User: My target is ribosome-binding factor A from Actinomycetota: MGVDRFPRMRRVNAIVWEVLAAEVHGLSDPRLSGVTITGVETSPDLRRAVVFFSSADMGRLEETGEGLASAAGRLQALLASQVRLKYTPRLEFRPDRGVIAGMKIEDLLMGAPTPGPGGGE

The starting nanobody is: EVQLVESGGGLVQPGGSLRLSCAASGFTLEFYEMSWVRQAPGKGLEWVSYISAVFNTTNYADSVKGRFTISRDNSKNTLYLQMNSLRAEDTASYYCARLIPGLPDPDVWGQGTLVTVSS

Predicted starting complex, target first:
Amino acid sequence: MGVDRFPRMRRVNAIVWEVLAAEVHGLSDPRLSGVTITGVETSPDLRRAVVFFSSADMGRLEETGEGLASAAGRLQALLASQVRLKYTPRLEFRPDRGVIAGMKIEDLLMGAPTPGPGGGE
Amino acid sequence: EVQLVESGGGLVQPGGSLRLSCAASGFTLEFYEMSWVRQAPGKGLEWVSYISAVFNTTNYADSVKGRFTISRDNSKNTLYLQMNSLRAEDTASYYCARLIPGLPDPDVWGQGTLVTVSS
Repeated sequence: MGVDRFPRMRRVNAIVWEVLAAEVHGLSDPRLSGVTITGVETSPDLRRAVVFFSSADMGRLEETGEGLASAAGRLQALLASQVRLKYTPRLEFRPDRGVIAGMKIEDLLMGAPTPGPGGGE
Repeated sequence: EVQLVESGGGLVQPGGSLRLSCAASGFTLEFYEMSWVRQAPGKGLEWVSYISAVFNTTNYADSVKGRFTISRDNSKNTLYLQMNSLRAEDTASYYCARLIPGLPDPDVWGQGTLVTVSS
């Protein structure tokens, strides 16, 4: 027997995720080849959404992030046209944290530095 | 190996307080939505509280609002449930649970910690 109720924001996240996952496959930008949207978290005021992604080619995560950032306005417009939310959130794209952690472990074993989206902070 | 271990349960008088802890290992707790779920003796599972990964948005079942507080300390990889103004009906085994985006049920559960509220 599972839990009967989860917070409303999980439902909002799932709706946003479903639209973005479908729409990203329709974009022709070659930087987005092999991209997967792996999760979404929307702020409680509905003004911001963090969108996690991964890539079939882990060496291209930075490039994929740049492609998603370039497409953010179009993706937000597509989202606005398909869902009824009080606000259409601004999209912030981040590499999936499990991928980043896995890359750092593997690179330490191989001795090479990891080009990661969070590595610059 | 992914693991959640709850502690801090025990016997407490009505009106008392307890703080439950949930130590996570094998994954970074900060990156996941987390929940507390409870099961009273002979009853089904009842969702208690939730905290989101990025914005730390918290939610509570109506039965505990204003009395319970979920939090986490990412430096200790530990989730907490502060329980105040405890009542007999709060008697249950309390479980820490990890959530995965898009999945309704938790994928990792602890073994639970028993809270008994009784005179």

How does it sit?

Model: With each chain numbered sequentially, not by an antibody scheme, CDR2 lies against the target strand carrying Glu41. CDR1 and CDR3 meet at target Arg10, and framework residues touch the target's N-terminal region. All structures and mutation effects here are computed predictions, not measurements.

User: Predict the effect of F55G on complex formation.

Model: Phe55 in CDR2 rests against target Glu41, Thr42, Ser43, Arg48 and Val50. Complex formation is predicted to be strongly disfavoured. No reliable pose emerges, probably because glycine leaves that patch uncovered and loosens the loop.

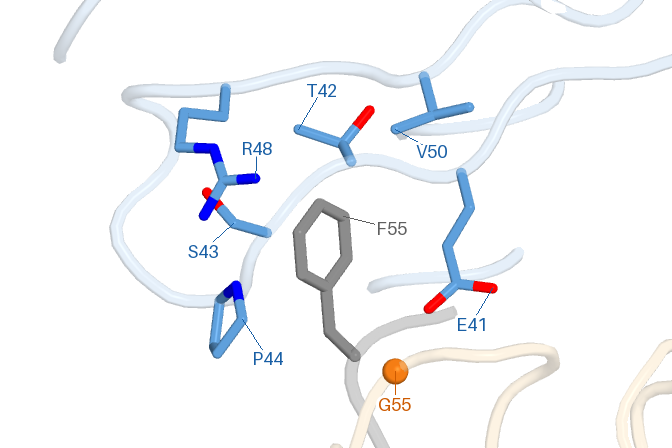
F55G overlaid on the earlier pose near target Glu41 and Val50, with the old side chain gray, the new residue orange and target residues blue. Dashes in these pictures mark polar contacts in a single prediction; a bond that most other predictions lack is treated as absent in the text.

User: Val54 in CDR2 touches target Glu41 and Phe52. Does V54I reduce affinity?

Model: Yes, predicted affinity decreases. Isoleucine keeps those contacts and adds target Arg97, so the contacts don't explain the loss.

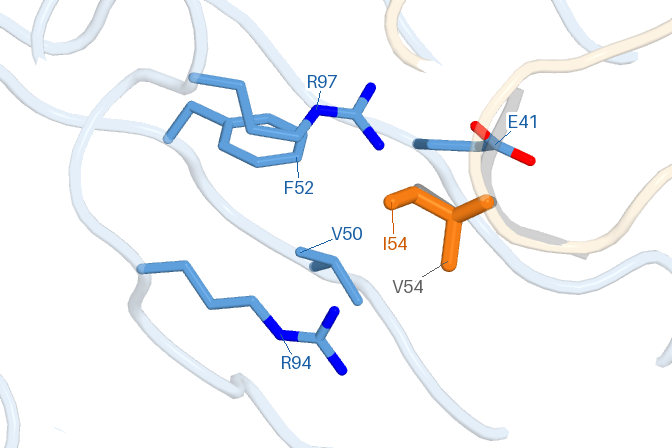
V54I beside target Glu41, Phe52 and Arg97.

User: Glu33 in CDR1 forms a salt bridge with target Arg10. True or false: E33D would boost affinity.

Model: False; modelled affinity falls sharply. The pose shifts, and target Arg10 loses both the bridge and a hydrogen bond to binder Ile100's backbone. The shorter acid apparently cannot reach its partner, and sits near the like charge of target Glu41.

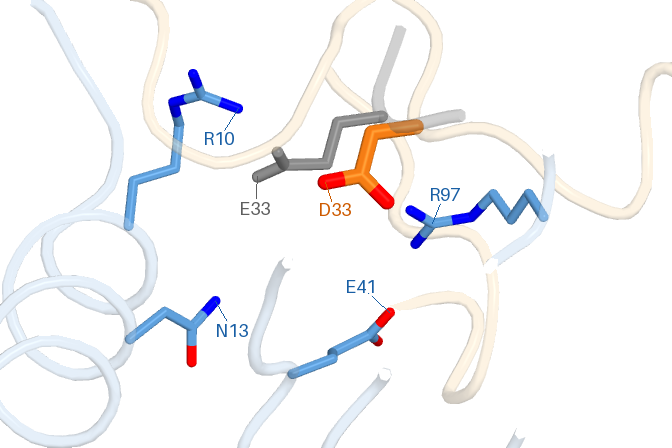
E33D with target Arg10 and Glu41.

User: Phe31 in CDR1 leans on target Arg97. Would you keep F31Y or drop it?

Model: Either way; predicted binding hardly shifts, so Phe31 stays. Tyrosine adds a backbone hydrogen bond to target Arg97 and contact with target Ala101, without evident benefit.

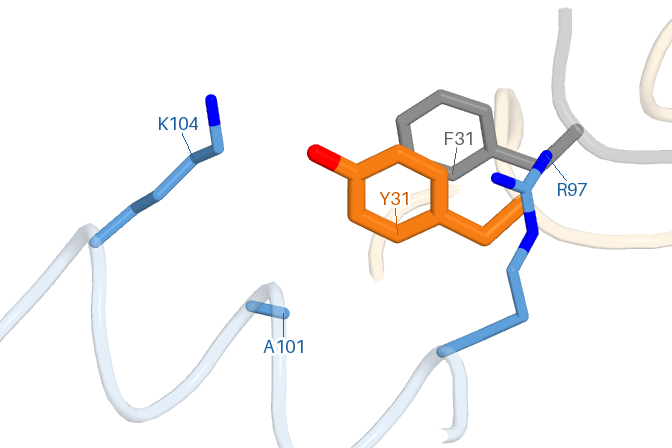
F31Y near target Arg97 and Ala101.

User: Does F55L tend to improve or spoil binding?

Model: It replaces the ring lying across target Glu41 to Ser43, and is predicted to spoil binding badly. No dependable placement is found, suggesting that hydrophobicity alone is insufficient here.

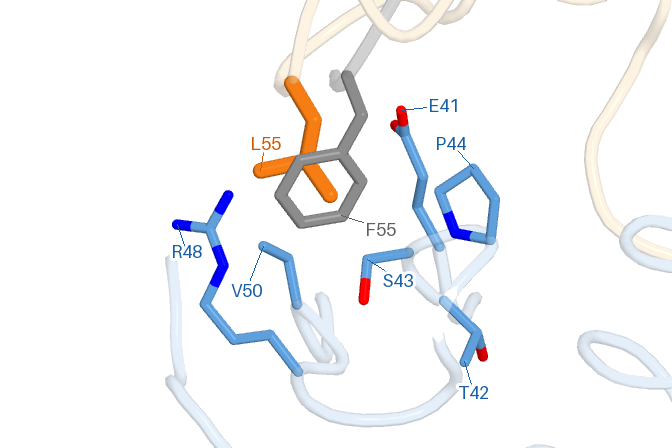
F55L with target Glu41, Ser43 and Val50.

User: What is the outcome of N59D for complex formation?

Model: Asn59 in CDR2 touches target Pro7. Complex formation is predicted to be favoured, making this variant the reference. The pose shifts, though aspartate still contacts only that proline. Its charge may suit this arginine-rich stretch of the target.

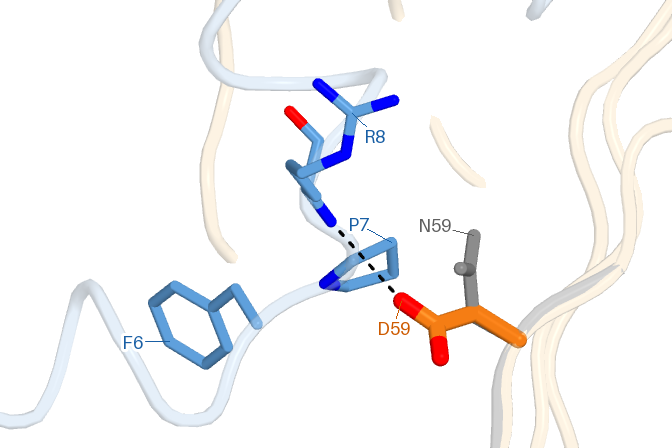
N59D near target Pro7 and Arg8, with the old binder overlaid on the new pose.

User: Does F55W, at the ring touching target Arg48 and Val50, reduce affinity?

Model: Yes, computed affinity drops steeply. Tryptophan keeps the old neighbours and adds target Pro44, but the binder moves, and its Glu33 loses packing against target Arg10 while nearing target Glu41. The larger ring may push the interface out of alignment.

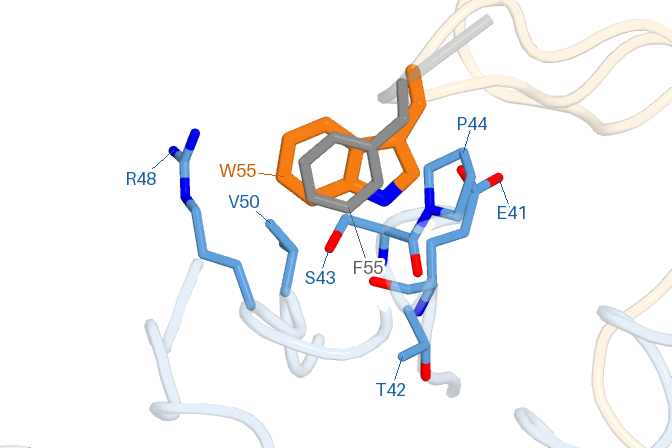
F55W beside target Pro44, Arg48 and Val50.

User: True or false: F55A, at that same ring over the target's Glu41 strand, would boost affinity.

Model: False; expected affinity goes far down. The binder has no convincing pose, presumably because a methyl group covers too little surface.

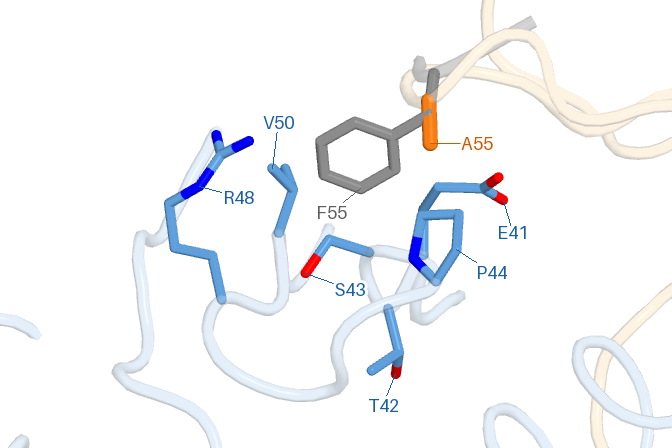
F55A with target Glu41, Thr42 and Val50.

User: Leu99 in CDR3 rests against target Arg10. Keep L99V or drop it?

Model: Drop it; predicted binding suffers greatly. Valine makes no stable target contact, and in the shifted pose binder Trp47 leaves target Arg5 and Pro7. Leucine's extra reach seems necessary.

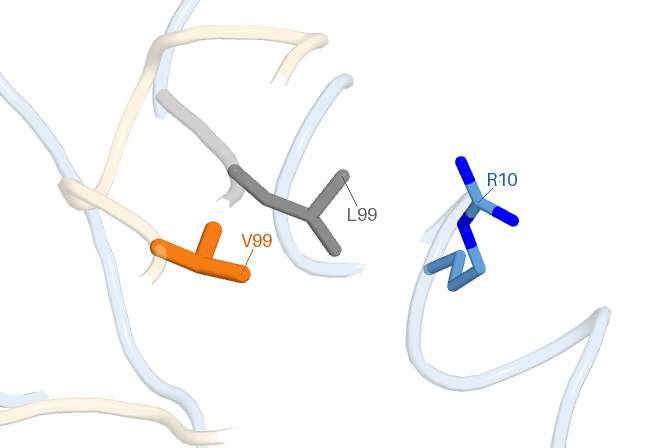
L99V near target Arg10.

User: With Asp59 in the binder, does F31Y improve or spoil binding?

Model: Binder Phe31 still meets target Arg97, and the mutation is predicted to do neither. Tyrosine makes the same contact, so either ring seems adequate. The reference is unchanged.

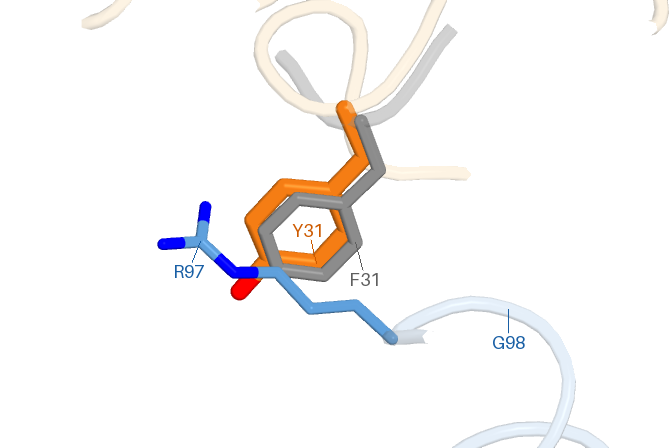
F31Y beside target Arg97 and Gly98.

User: Predict how G102I affects complex formation.

Model: Gly102 in CDR3 only grazes target Arg10 and Trp17. Complex formation is predicted to be favoured, and this becomes the reference. Isoleucine nestles against target Trp17 and Ile100, plausibly filling a hydrophobic gap. As the pose adjusts, binder Tyr32 and Pro101 reach target Val99, and the two chains' Ile100 residues meet.

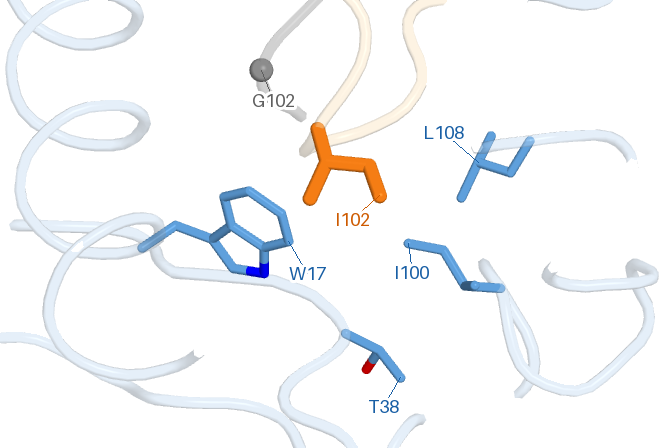
G102I with target Trp17 and Ile100.

User: Does F55S reduce this reference's affinity?

Model: Binder Phe55 still spans target Glu41, Arg48 and Val50, and yes, predicted affinity plunges. No trustworthy pose results; small, polar serine probably cannot replace the ring's broad contact.

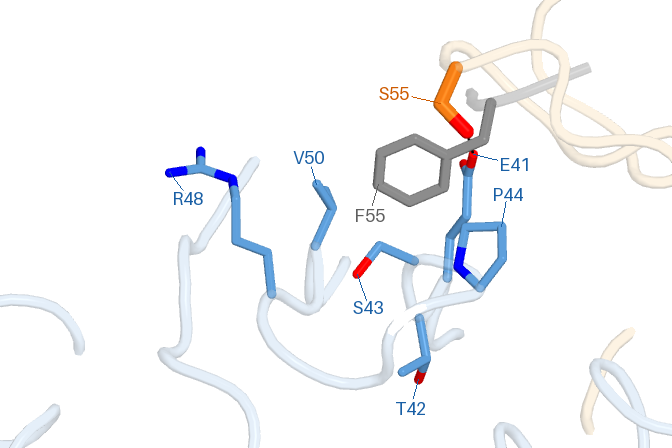
F55S near target Glu41, Arg48 and Val50.

User: Ser52 in CDR2 hydrogen-bonds to target Glu41. True or false: S52Y would boost affinity.

Model: False; modelled affinity is much lower. Tyrosine touches target Met9, Arg10 and Glu41 but forfeits the hydrogen bond. Its bulk likely displaces the binder, whose Asp59 loses a hydrogen bond it now makes in the reference to target Arg8's backbone.

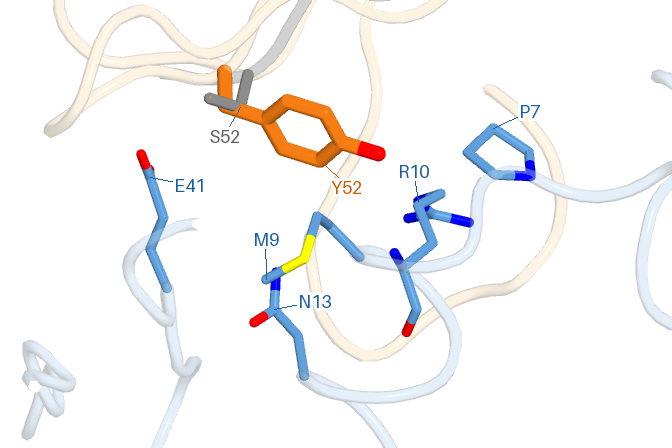
S52Y among target Met9, Arg10 and Glu41.

User: Tyr50 in CDR2 lies against target Pro7 and Arg10. Would you keep Y50E?

Model: Drop it; binding is expected to suffer badly. Glutamate touches only the proline, and binder Ile100 loses its backbone bond to target Arg10. An opposite charge apparently cannot replace a ring beside this arginine.

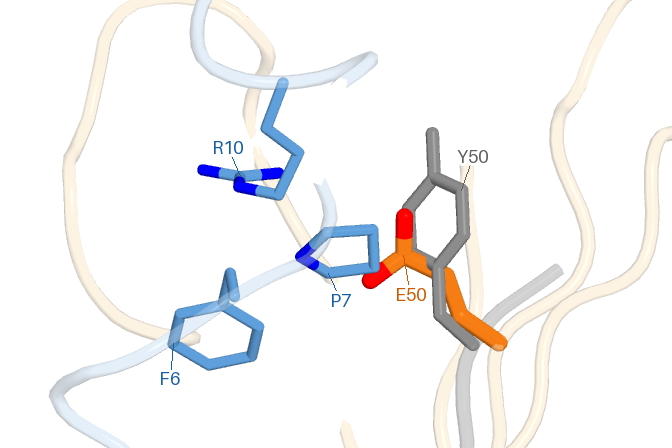
Y50E with target Pro7 and Arg10.

User: Tyr32 in CDR1 contacts target Val99. Does Y32Q tend to improve or spoil binding?

Model: It is predicted to spoil it severely. Glutamine finds no lasting contact, and binder Phe31 loses target Arg97. Although CDR3 gains contacts with target Val99, CDR1 seems to need its own nonpolar hold there.

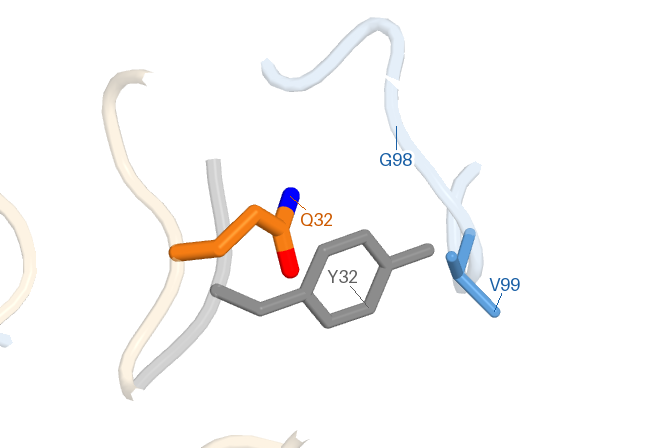
Y32Q near target Gly98 and Val99.

User: Predict the outcome of Y32P, replacing the same ring beside target Val99.

Model: Complex formation is predicted to be disfavoured. Proline retains that contact, perhaps explaining a milder loss than with glutamine, but binder Pro101 parts from the valine.

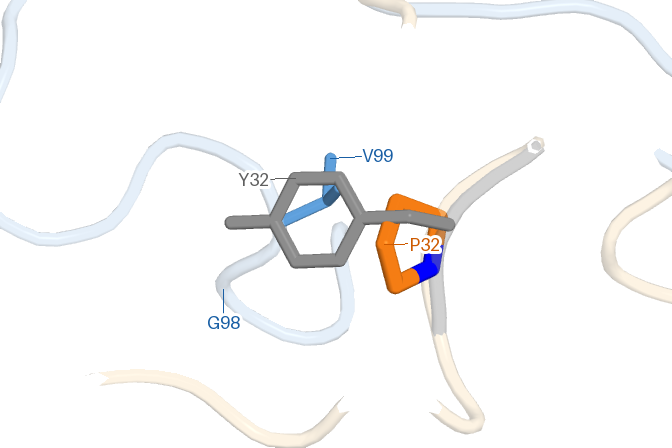
Y32P beside target Gly98 and Val99.

User: Leu103 in CDR3 touches target Leu108, and its backbone hydrogen-bonds to target Arg10. Does L103P reduce affinity?

Model: Yes, computed affinity decreases greatly. Proline loses both interactions and merely brushes the arginine. Its rigid ring may reshape CDR3, since the pose shifts and some contacts with target Val99 and Ile100 also vanish.

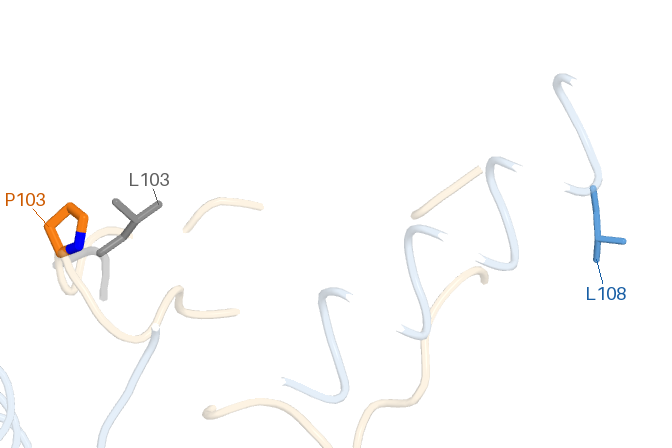
L103P with target Leu108.

User: Binder Asp59 now forms a salt bridge with target Arg5, besides bonding to target Arg8's backbone. True or false: D59N would boost affinity.

Model: False; predicted affinity goes down. Asparagine gives up both interactions and touches target Pro7 in a shifted pose, supporting the idea that negative charge helps here.

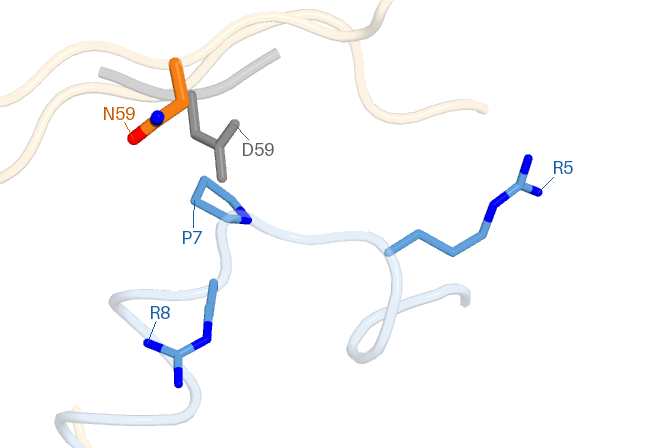
D59N among target Arg5, Pro7 and Arg8.

User: Which design comes out best?

Model: N59D+G102I, which has a confidently modelled interface and far better predicted binding than the start. Its sequence is: EVQLVESGGGLVQPGGSLRLSCAASGFTLEFYEMSWVRQAPGKGLEWVSYISAVFNTTDYADSVKGRFTISRDNSKNTLYLQMNSLRAEDTASYYCARLIPILPDPDVWGQGTLVTVSS

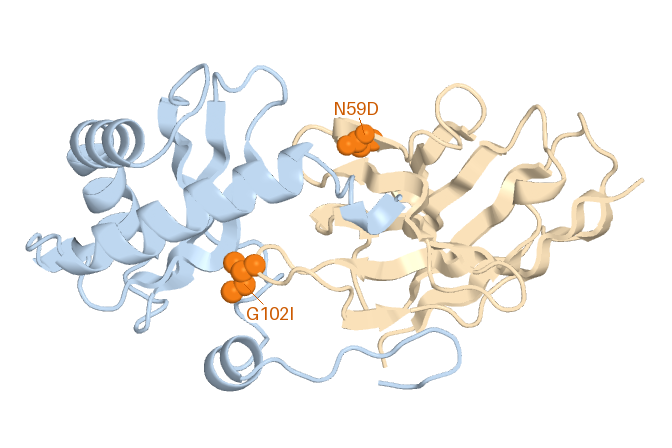
The final complex, with the target pale blue, the binder pale orange and the N59D+G102I side chains as orange spheres.

User: What does this target want from a binder?

Model: Along the target's Glu41 strand, the predictions favour CDR2 backbone hydrogen bonds, with small, polar Ser52, compact Val54 and especially Phe55, where every replacement tried, smaller or larger, fares much worse. Around target Arg10, they favour the binder's long acidic Glu33, aromatic Tyr50, and Leu99 and Leu103.

They also favour an acid at binder position 59 near target Arg5, a hydrophobic side chain at 102 against target Trp17 and Ile100, and tyrosine at 32 against target Val99. Binder position 31 accepts phenylalanine or tyrosine. They argue against shortening side chains around target Arg10, adding bulk in CDR2, and placing proline at binder positions 32 or 103.